The target is a viral HNH nuclease domain-containing protein, or possibly one domain of it.

Target sequence: MGNQQVSLENLYRIKPLGDTLFHDGLGNIFSTKRGKLKKLTLIPHGGKTKKTYYRVKALGRLWMVHHLVCIEKYNRLMFSGESVNHLDGDTENNSPENLEFSTHEKQCIHAKQNKLYCCGEDWHKARKLI

Starting minibinder sequence: SLAEALYRVFAQGPGADEDGEEESMAYLRRYVPLSPGEWARLRDLFRRFWAVDDGEDVPADPEEQALVRRVAAVLARHQ

Folding the sequences together gives this model.
Amino acid sequence: MGNQQVSLENLYRIKPLGDTLFHDGLGNIFSTKRGKLKKLTLIPHGGKTKKTYYRVKALGRLWMVHHLVCIEKYNRLMFSGESVNHLDGDTENNSPENLEFSTHEKQCIHAKQNKLYCCGEDWHKARKLI
Amino acid sequence: SLAEALYRVFAQGPGADEDGEEESMAYLRRYVPLSPGEWARLRDLFRRFWAVDDGEDVPADPEEQALVRRVAAVLARHQ
């Protein structure tokens, strides 16, 4: 556990969700809910045979980290039917330049083109786990 | 750990948000026989769990810790 403080000036506020959630562009999420800046614990999600996605608990619910980063990047919430695509196929790389809003159809095409395992994947189950 | 048990009980099934108490309890009732007092304690833990962000401690006395660990163990058997 580090005792170093991260400066708020080096963080991006996730404006569509209010004034308490931030990210550092490196896949970490921070909160000021309790009056201090605090790094949230990243919870890995995925089985042995599935890709790992990271989650945080904040604002009374679970958030996928890549969703939060994209919400900040594009300064809006996700539209119905959207998801977030990892451009390099590495679901642990949650830097903003690696993420974009996407649709289910576009994600399946991207996964096939990059030989990512999307066949047989139940993506509505994965969304539900968010 | 206690954090893992809380996540298994409240965050991996139905009702996984602060508004999901009744859905979560209805789901758990299908698998876990608890007394009315134990249900009341579990509802209080649900509210406390969703009131804090990750990295914050969820207040729980030893009986509450034992309760959530027992419920988590029952759920693990039904996966």

All structures here are computed, and every effect on binding is read from a calculated interface score rather than measured.

The first mutant carries A11->V in the binder's first helix, where alanine only grazes target R55 and L62. It is inferior to the starting design by the score. No reliable pose emerges, possibly because branched valine fits this edge of the interface less easily.

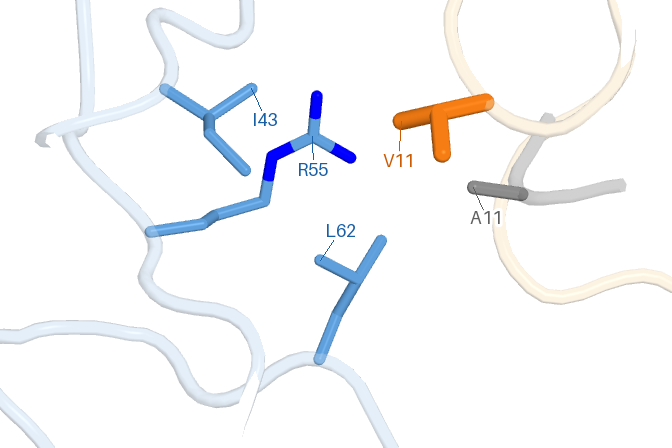
A11->V near target I43, R55 and L62, with the old side chain gray, the new one orange and target residues blue. Dashes in these pictures mark polar contacts in a single prediction; the text goes by what most predictions agree on, which may be fewer bonds.

The next mutant combines Y7->R, D17->P and D53->P. Binder Y7 rests against target I43 and K57, D17 against target R61, and D53 hydrogen-bonds to target S31 and forms a salt bridge with K33. The combination is predicted to weaken binding. Its placement is uncertain, but losing an aromatic ring and two acids beside basic target residues is a plausible cause.

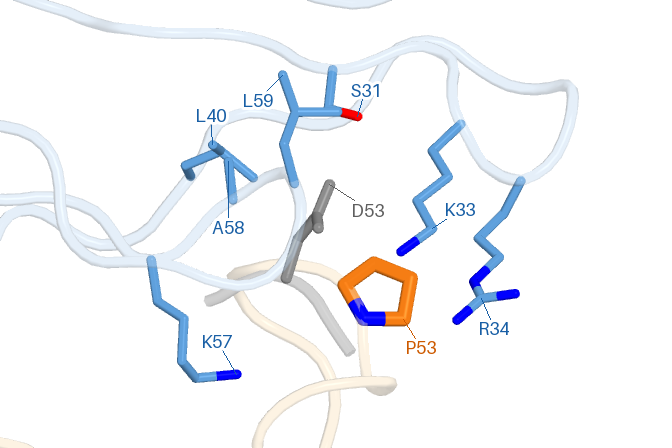
D53->P beside target S31, K33 and A58.

E18->S, D53->Y and D54->E alter three loop residues. The backbones of binder E18 and D54 hydrogen-bond to those of target G60 and K57, respectively, while D53 pairs with target K33. The score rates this mutant inferior. Without a trustworthy pose, the lost charge pair and the longer side chain at 54 are only suspects.

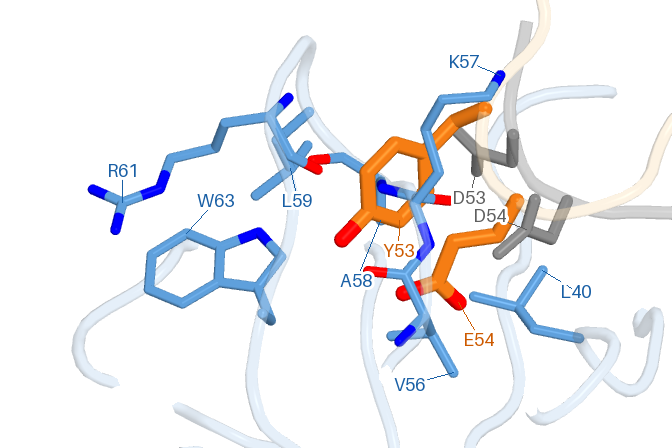
D53->Y and D54->E near target L40, K57 and A58.

A16->Q and L45->G, at binder positions with no lasting target contact, accompany D54->S, whose aspartate packs against target K57 and bonds to its backbone. Together they are predicted to boost binding greatly, and this becomes the working design. S54 keeps the K57 bonds, adds one to the backbone of target T41, and nestles against T41 and I43. Binder D53 now also touches target L40, Q16 skims target R55, R61 and L62, and G45 makes no steady contact. A small, neutral hydroxyl probably suits the target's backbone better than a carboxylate, although serine is not tested alone.

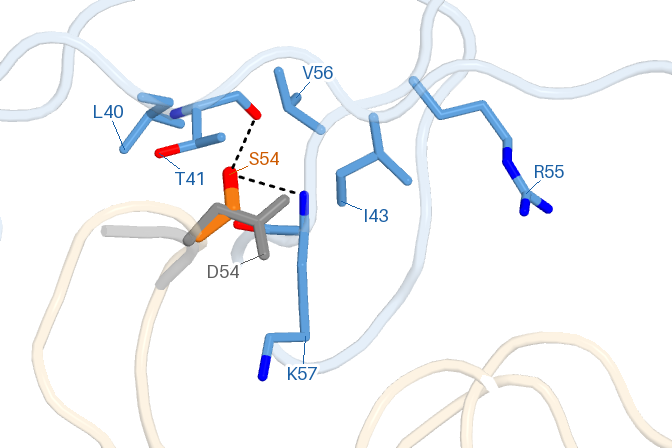
D54->S among target T41, I43 and K57.

Another mutant joins Q12->H, D17->V, D53->P and E56->Y. Binder Q12 has no regular partner, whereas the three acids meet target R61, K33 and R34, respectively. Predicted binding is sharply diminished. No dependable pose is found, and stripping three negative charges from opposite a basic surface may be why.

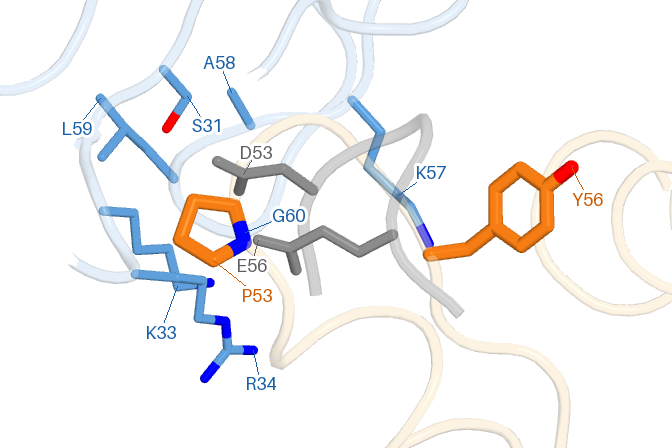
D53->P and E56->Y near target S31, K33 and R34.

G13->T replaces a binder loop glycine that stays clear of the target. By the score, the mutant is inferior. Threonine makes no steady contact either, so the contacts offer no explanation; the loop may need glycine's flexibility.

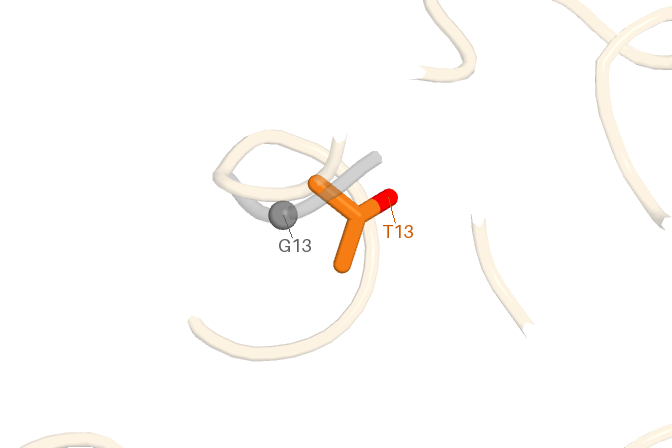
G13->T, with no target residue close enough to draw.

Y7->D, F49->Y and D53->K change two binder rings that lie against target K57 and the acid paired with target K33. The set is predicted to weaken binding severely. The complex cannot be modelled with confidence, but lysine at 53 would face a like charge, and aspartate at 7 would offer little nonpolar surface.

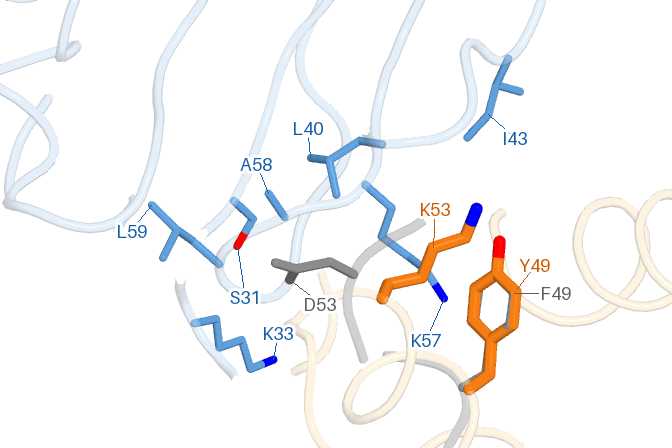
D53->K and F49->Y near target K33, I43 and K57.

A51->L falls at the end of the binder's third helix, where the alanine backbone hydrogen-bonds to target K33. This single mutation is far inferior by the score and leaves the pose unresolved. Leucine could in principle make the same backbone bond, so its bulk is the likelier problem.

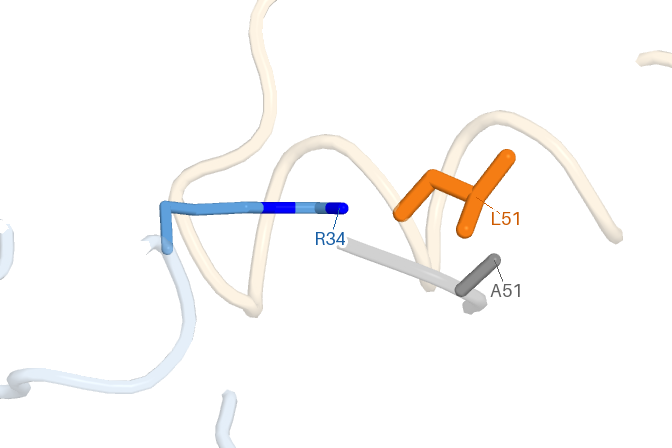
A51->L next to target R34.

In the mutant with Q12->E, Q16->H and E56->L, the two binder glutamines have little or no target contact, while E56 forms a salt bridge with target R34. A steep fall in binding is predicted. There is no reliable pose to inspect, but leucine cannot supply that bridge.

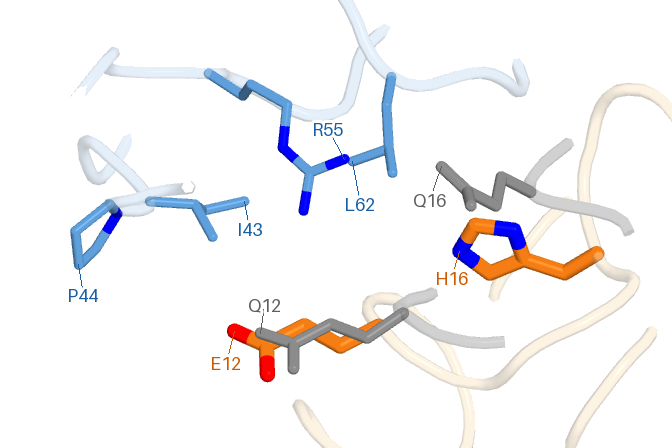
Q16->H and Q12->E near target I43, R55 and L62.

A76->R lies in the binder's fourth helix, with no steady target contact. It is predicted to strengthen binding and joins the working design. The arginine also stays off the target, and binder E56 loses its packing against target R34 while keeping the salt bridge. The contacts do not account for the gain.

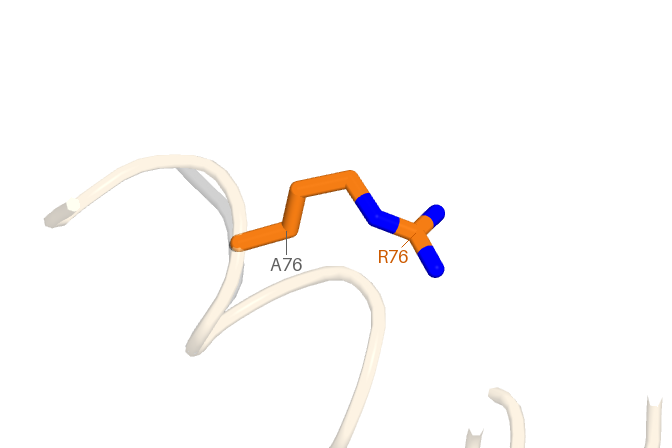
A76->R, with no target residue near enough to be shown.

A11->S, Q16->A, E18->R and F46->H come together. Binder A11 and Q16 brush target L62 and R61, respectively, E18 bonds backbone to backbone with target G60, and F46 has no steady partner. The mutant is superior by the score, and all four mutations are carried forward. S11 still brushes L62, A16 and H46 make no lasting contact, and R18 preserves the G60 bond, which evidently tolerates either charge. Binder E56 gains a second salt bridge, to target K38. That may help, but no one mutation can be credited.

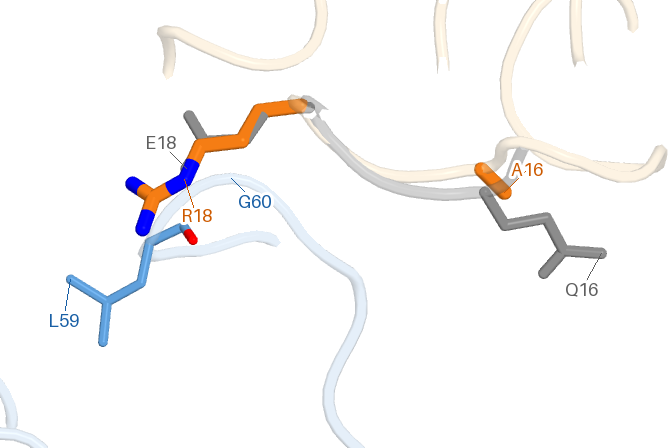
E18->R and Q16->A near target L59 and G60.

Y7->V, S11->F, W50->F and S54->Q reshape several contacts at once. Binder Y7 and S54 both touch target I43 and K57, S11 grazes target L62, and W50 spreads across target K57, G60, R61 and L62. They are predicted to diminish binding greatly. No credible pose results; smaller residues at 7 and 50 may leave gaps, while larger ones at 11 and 54 may crowd the target.

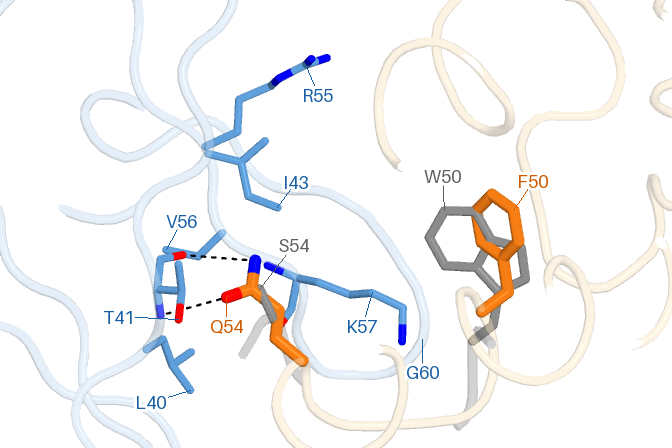
S54->Q and W50->F near target T41, I43, K57 and G60.

F49->P, D53->N, S54->G and E56->D follow. Binder F49 and S54 hydrogen-bond to target K57, D53 pairs with target K33, and E56 bridges target R34 and K38. The score places this mutant far below the working design, with no settled pose. Proline may distort the helix, and the other mutations remove a charge, remove a hydroxyl and shorten an acid's reach.

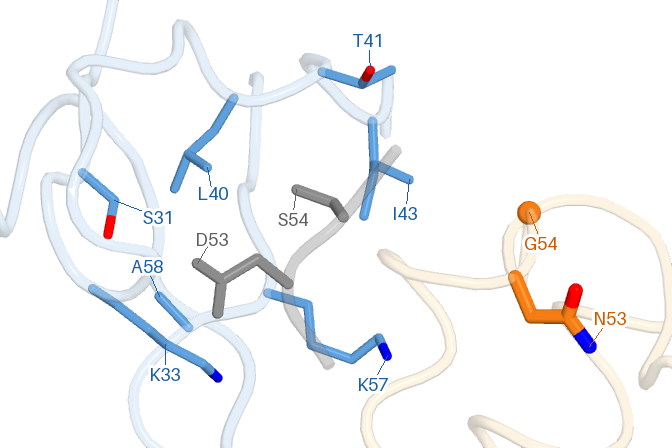
D53->N and S54->G near target S31, K33, T41 and K57.

R18->S, V52->D, S54->N and E56->Y affect the binder's backbone bonds to target G60 (from R18), K57 (from V52 and S54) and T41 (from S54), plus both E56 salt bridges. Binding is predicted to weaken markedly. S18 loses the G60 bond, and N54 shifts its packing to target K38 and L40, retaining only some of serine's hydrogen bonds. D52 picks up a salt bridge to target R34, Y56 bonds to target T41, and binder D53 trades target L40 for the backbone of L59. The new contacts apparently do not make up for those lost.

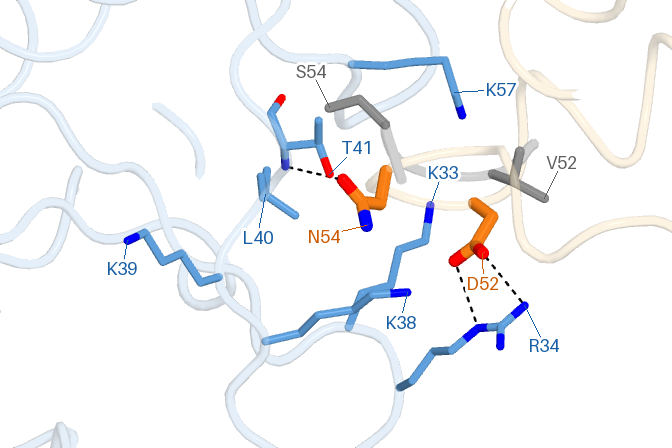
S54->N and V52->D near target R34, K38, L40 and T41.

E56->R alone reverses the charge of the binder residue that bridges target R34 and K38. It is predicted to diminish binding. The arginine packs against K38 but brings positive charge close to both former partners, so the loss of attraction is the probable cause.

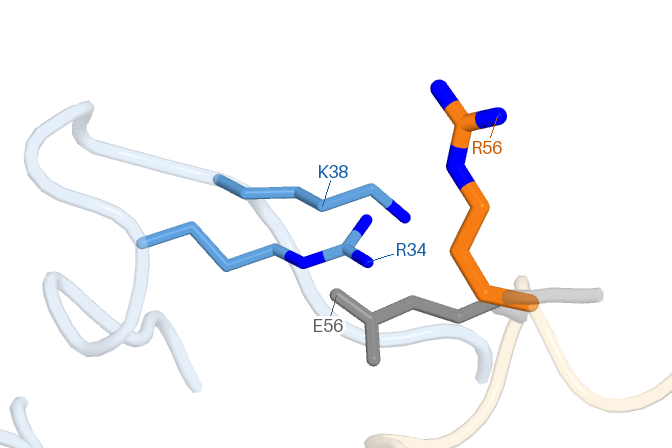
E56->R facing target R34 and K38.

W50->Q, S54->Y, G55->Q and E56->W replace the binder's tryptophan over target K57 and G60 to L62, its serine against target T41, its glycine skimming target K38 and T41, and its bridging glutamate. The mutant is much inferior by the score. Its pose is undetermined, though three consecutive enlargements could overfill the loop just as the tryptophan's broad contact is removed.

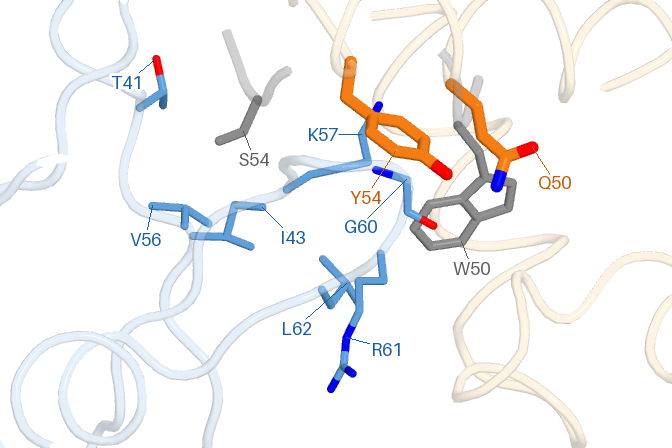
S54->Y and W50->Q near target T41, K57, R61 and L62.

E56->L, now by itself, puts a nonpolar side chain in place of the binder acid paired with target R34 and K38. The prediction is a large loss of binding, and no reliable pose remains. Taken with the arginine mutant, this suggests that the negative charge matters. Repulsion cannot be the whole story, since neutral leucine fares worse than arginine, a difference the contacts leave unexplained.

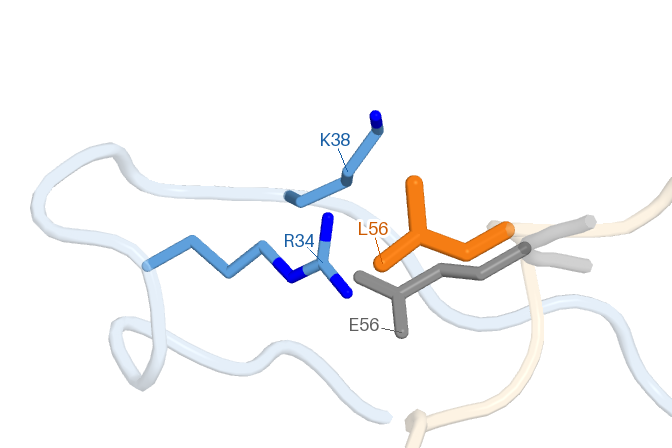
E56->L beside target R34 and K38.

W50->Y, S54->K and E56->K change two binder residues that pack on target K57, along with the partner of target R34 and K38. This combination is predicted to weaken binding substantially. It yields no convincing pose; two lysines probably suit this basic surface poorly, and tyrosine covers less area than tryptophan.

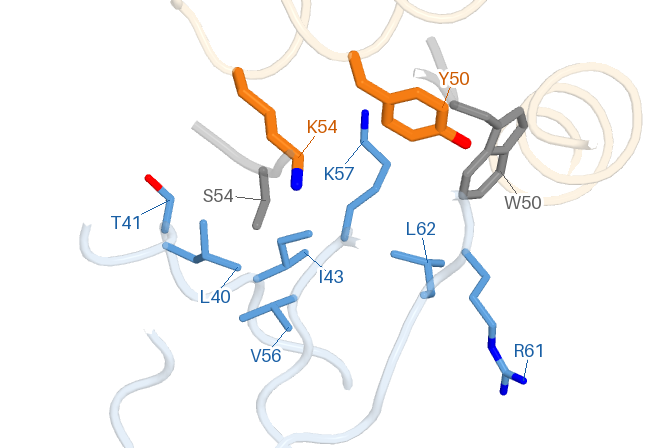
S54->K and W50->Y near target T41, K57 and R61.

S11->A and S54->D restore starting residues, alongside R18->P and G55->A. Binder S11 and G55 touch the target only lightly, while R18 bonds to the backbone of target G60, and S54 to those of target T41 and K57. By the score the mutant is greatly inferior, and its placement is unclear. Proline lacks a backbone hydrogen to donate, and aspartate may undo serine's fit, but the effects cannot be separated.

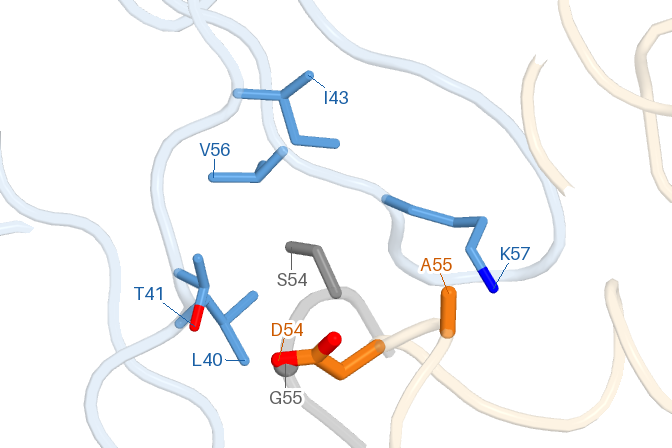
S54->D and G55->A near target T41, I43 and K57.

The best design overall carries A11->S, E18->R, L45->G, F46->H, D54->S and A76->R, with position 16 back at alanine. It has a confidently modelled interface and is far superior to the start by the score.

Its sequence is: SLAEALYRVFSQGPGADRDGEEESMAYLRRYVPLSPGEWARLRDGHRRFWAVDSGEDVPADPEEQALVRRVAAVLRRHQ

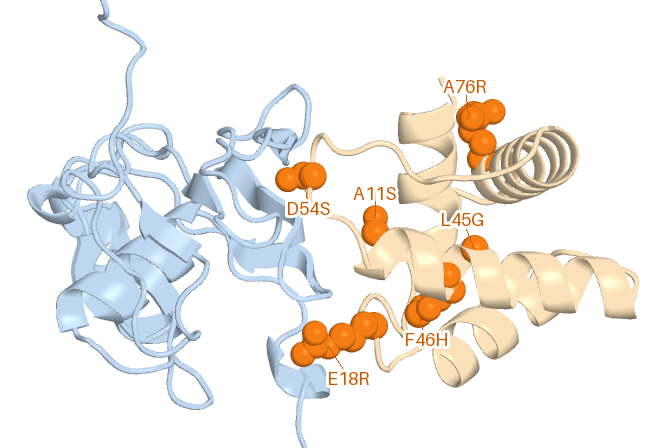
The whole final complex, with the target pale blue, the binder pale orange and side chains that differ from the start as orange spheres.

The predictions favor a binder that surrounds target K57 and offers acids to the basic residues nearby. Aromatic side chains at binder 7, 49 and 50 pack against K57, with Y7 extending to target I43 and W50 to target G60, R61 and L62. Small, polar serine at binder 54 bonds to the backbone of target T41 and K57. Binder D53 serves target S31 and K33, D17 lies against target R61, and E56 bridges target R34 and K38. Backbone hydrogen bonds from binder 18, 49, 51 and 52 complete the interface.

Single mutations argue against replacing the acid at binder 56 with a basic or nonpolar residue, and against added bulk at 11, 13 and 51. Less certainly, because the evidence comes from combined mutations, the predictions also disfavor shrinking Y7 or W50, neutralizing D53, enlarging S54, or placing proline at positions that contact the target.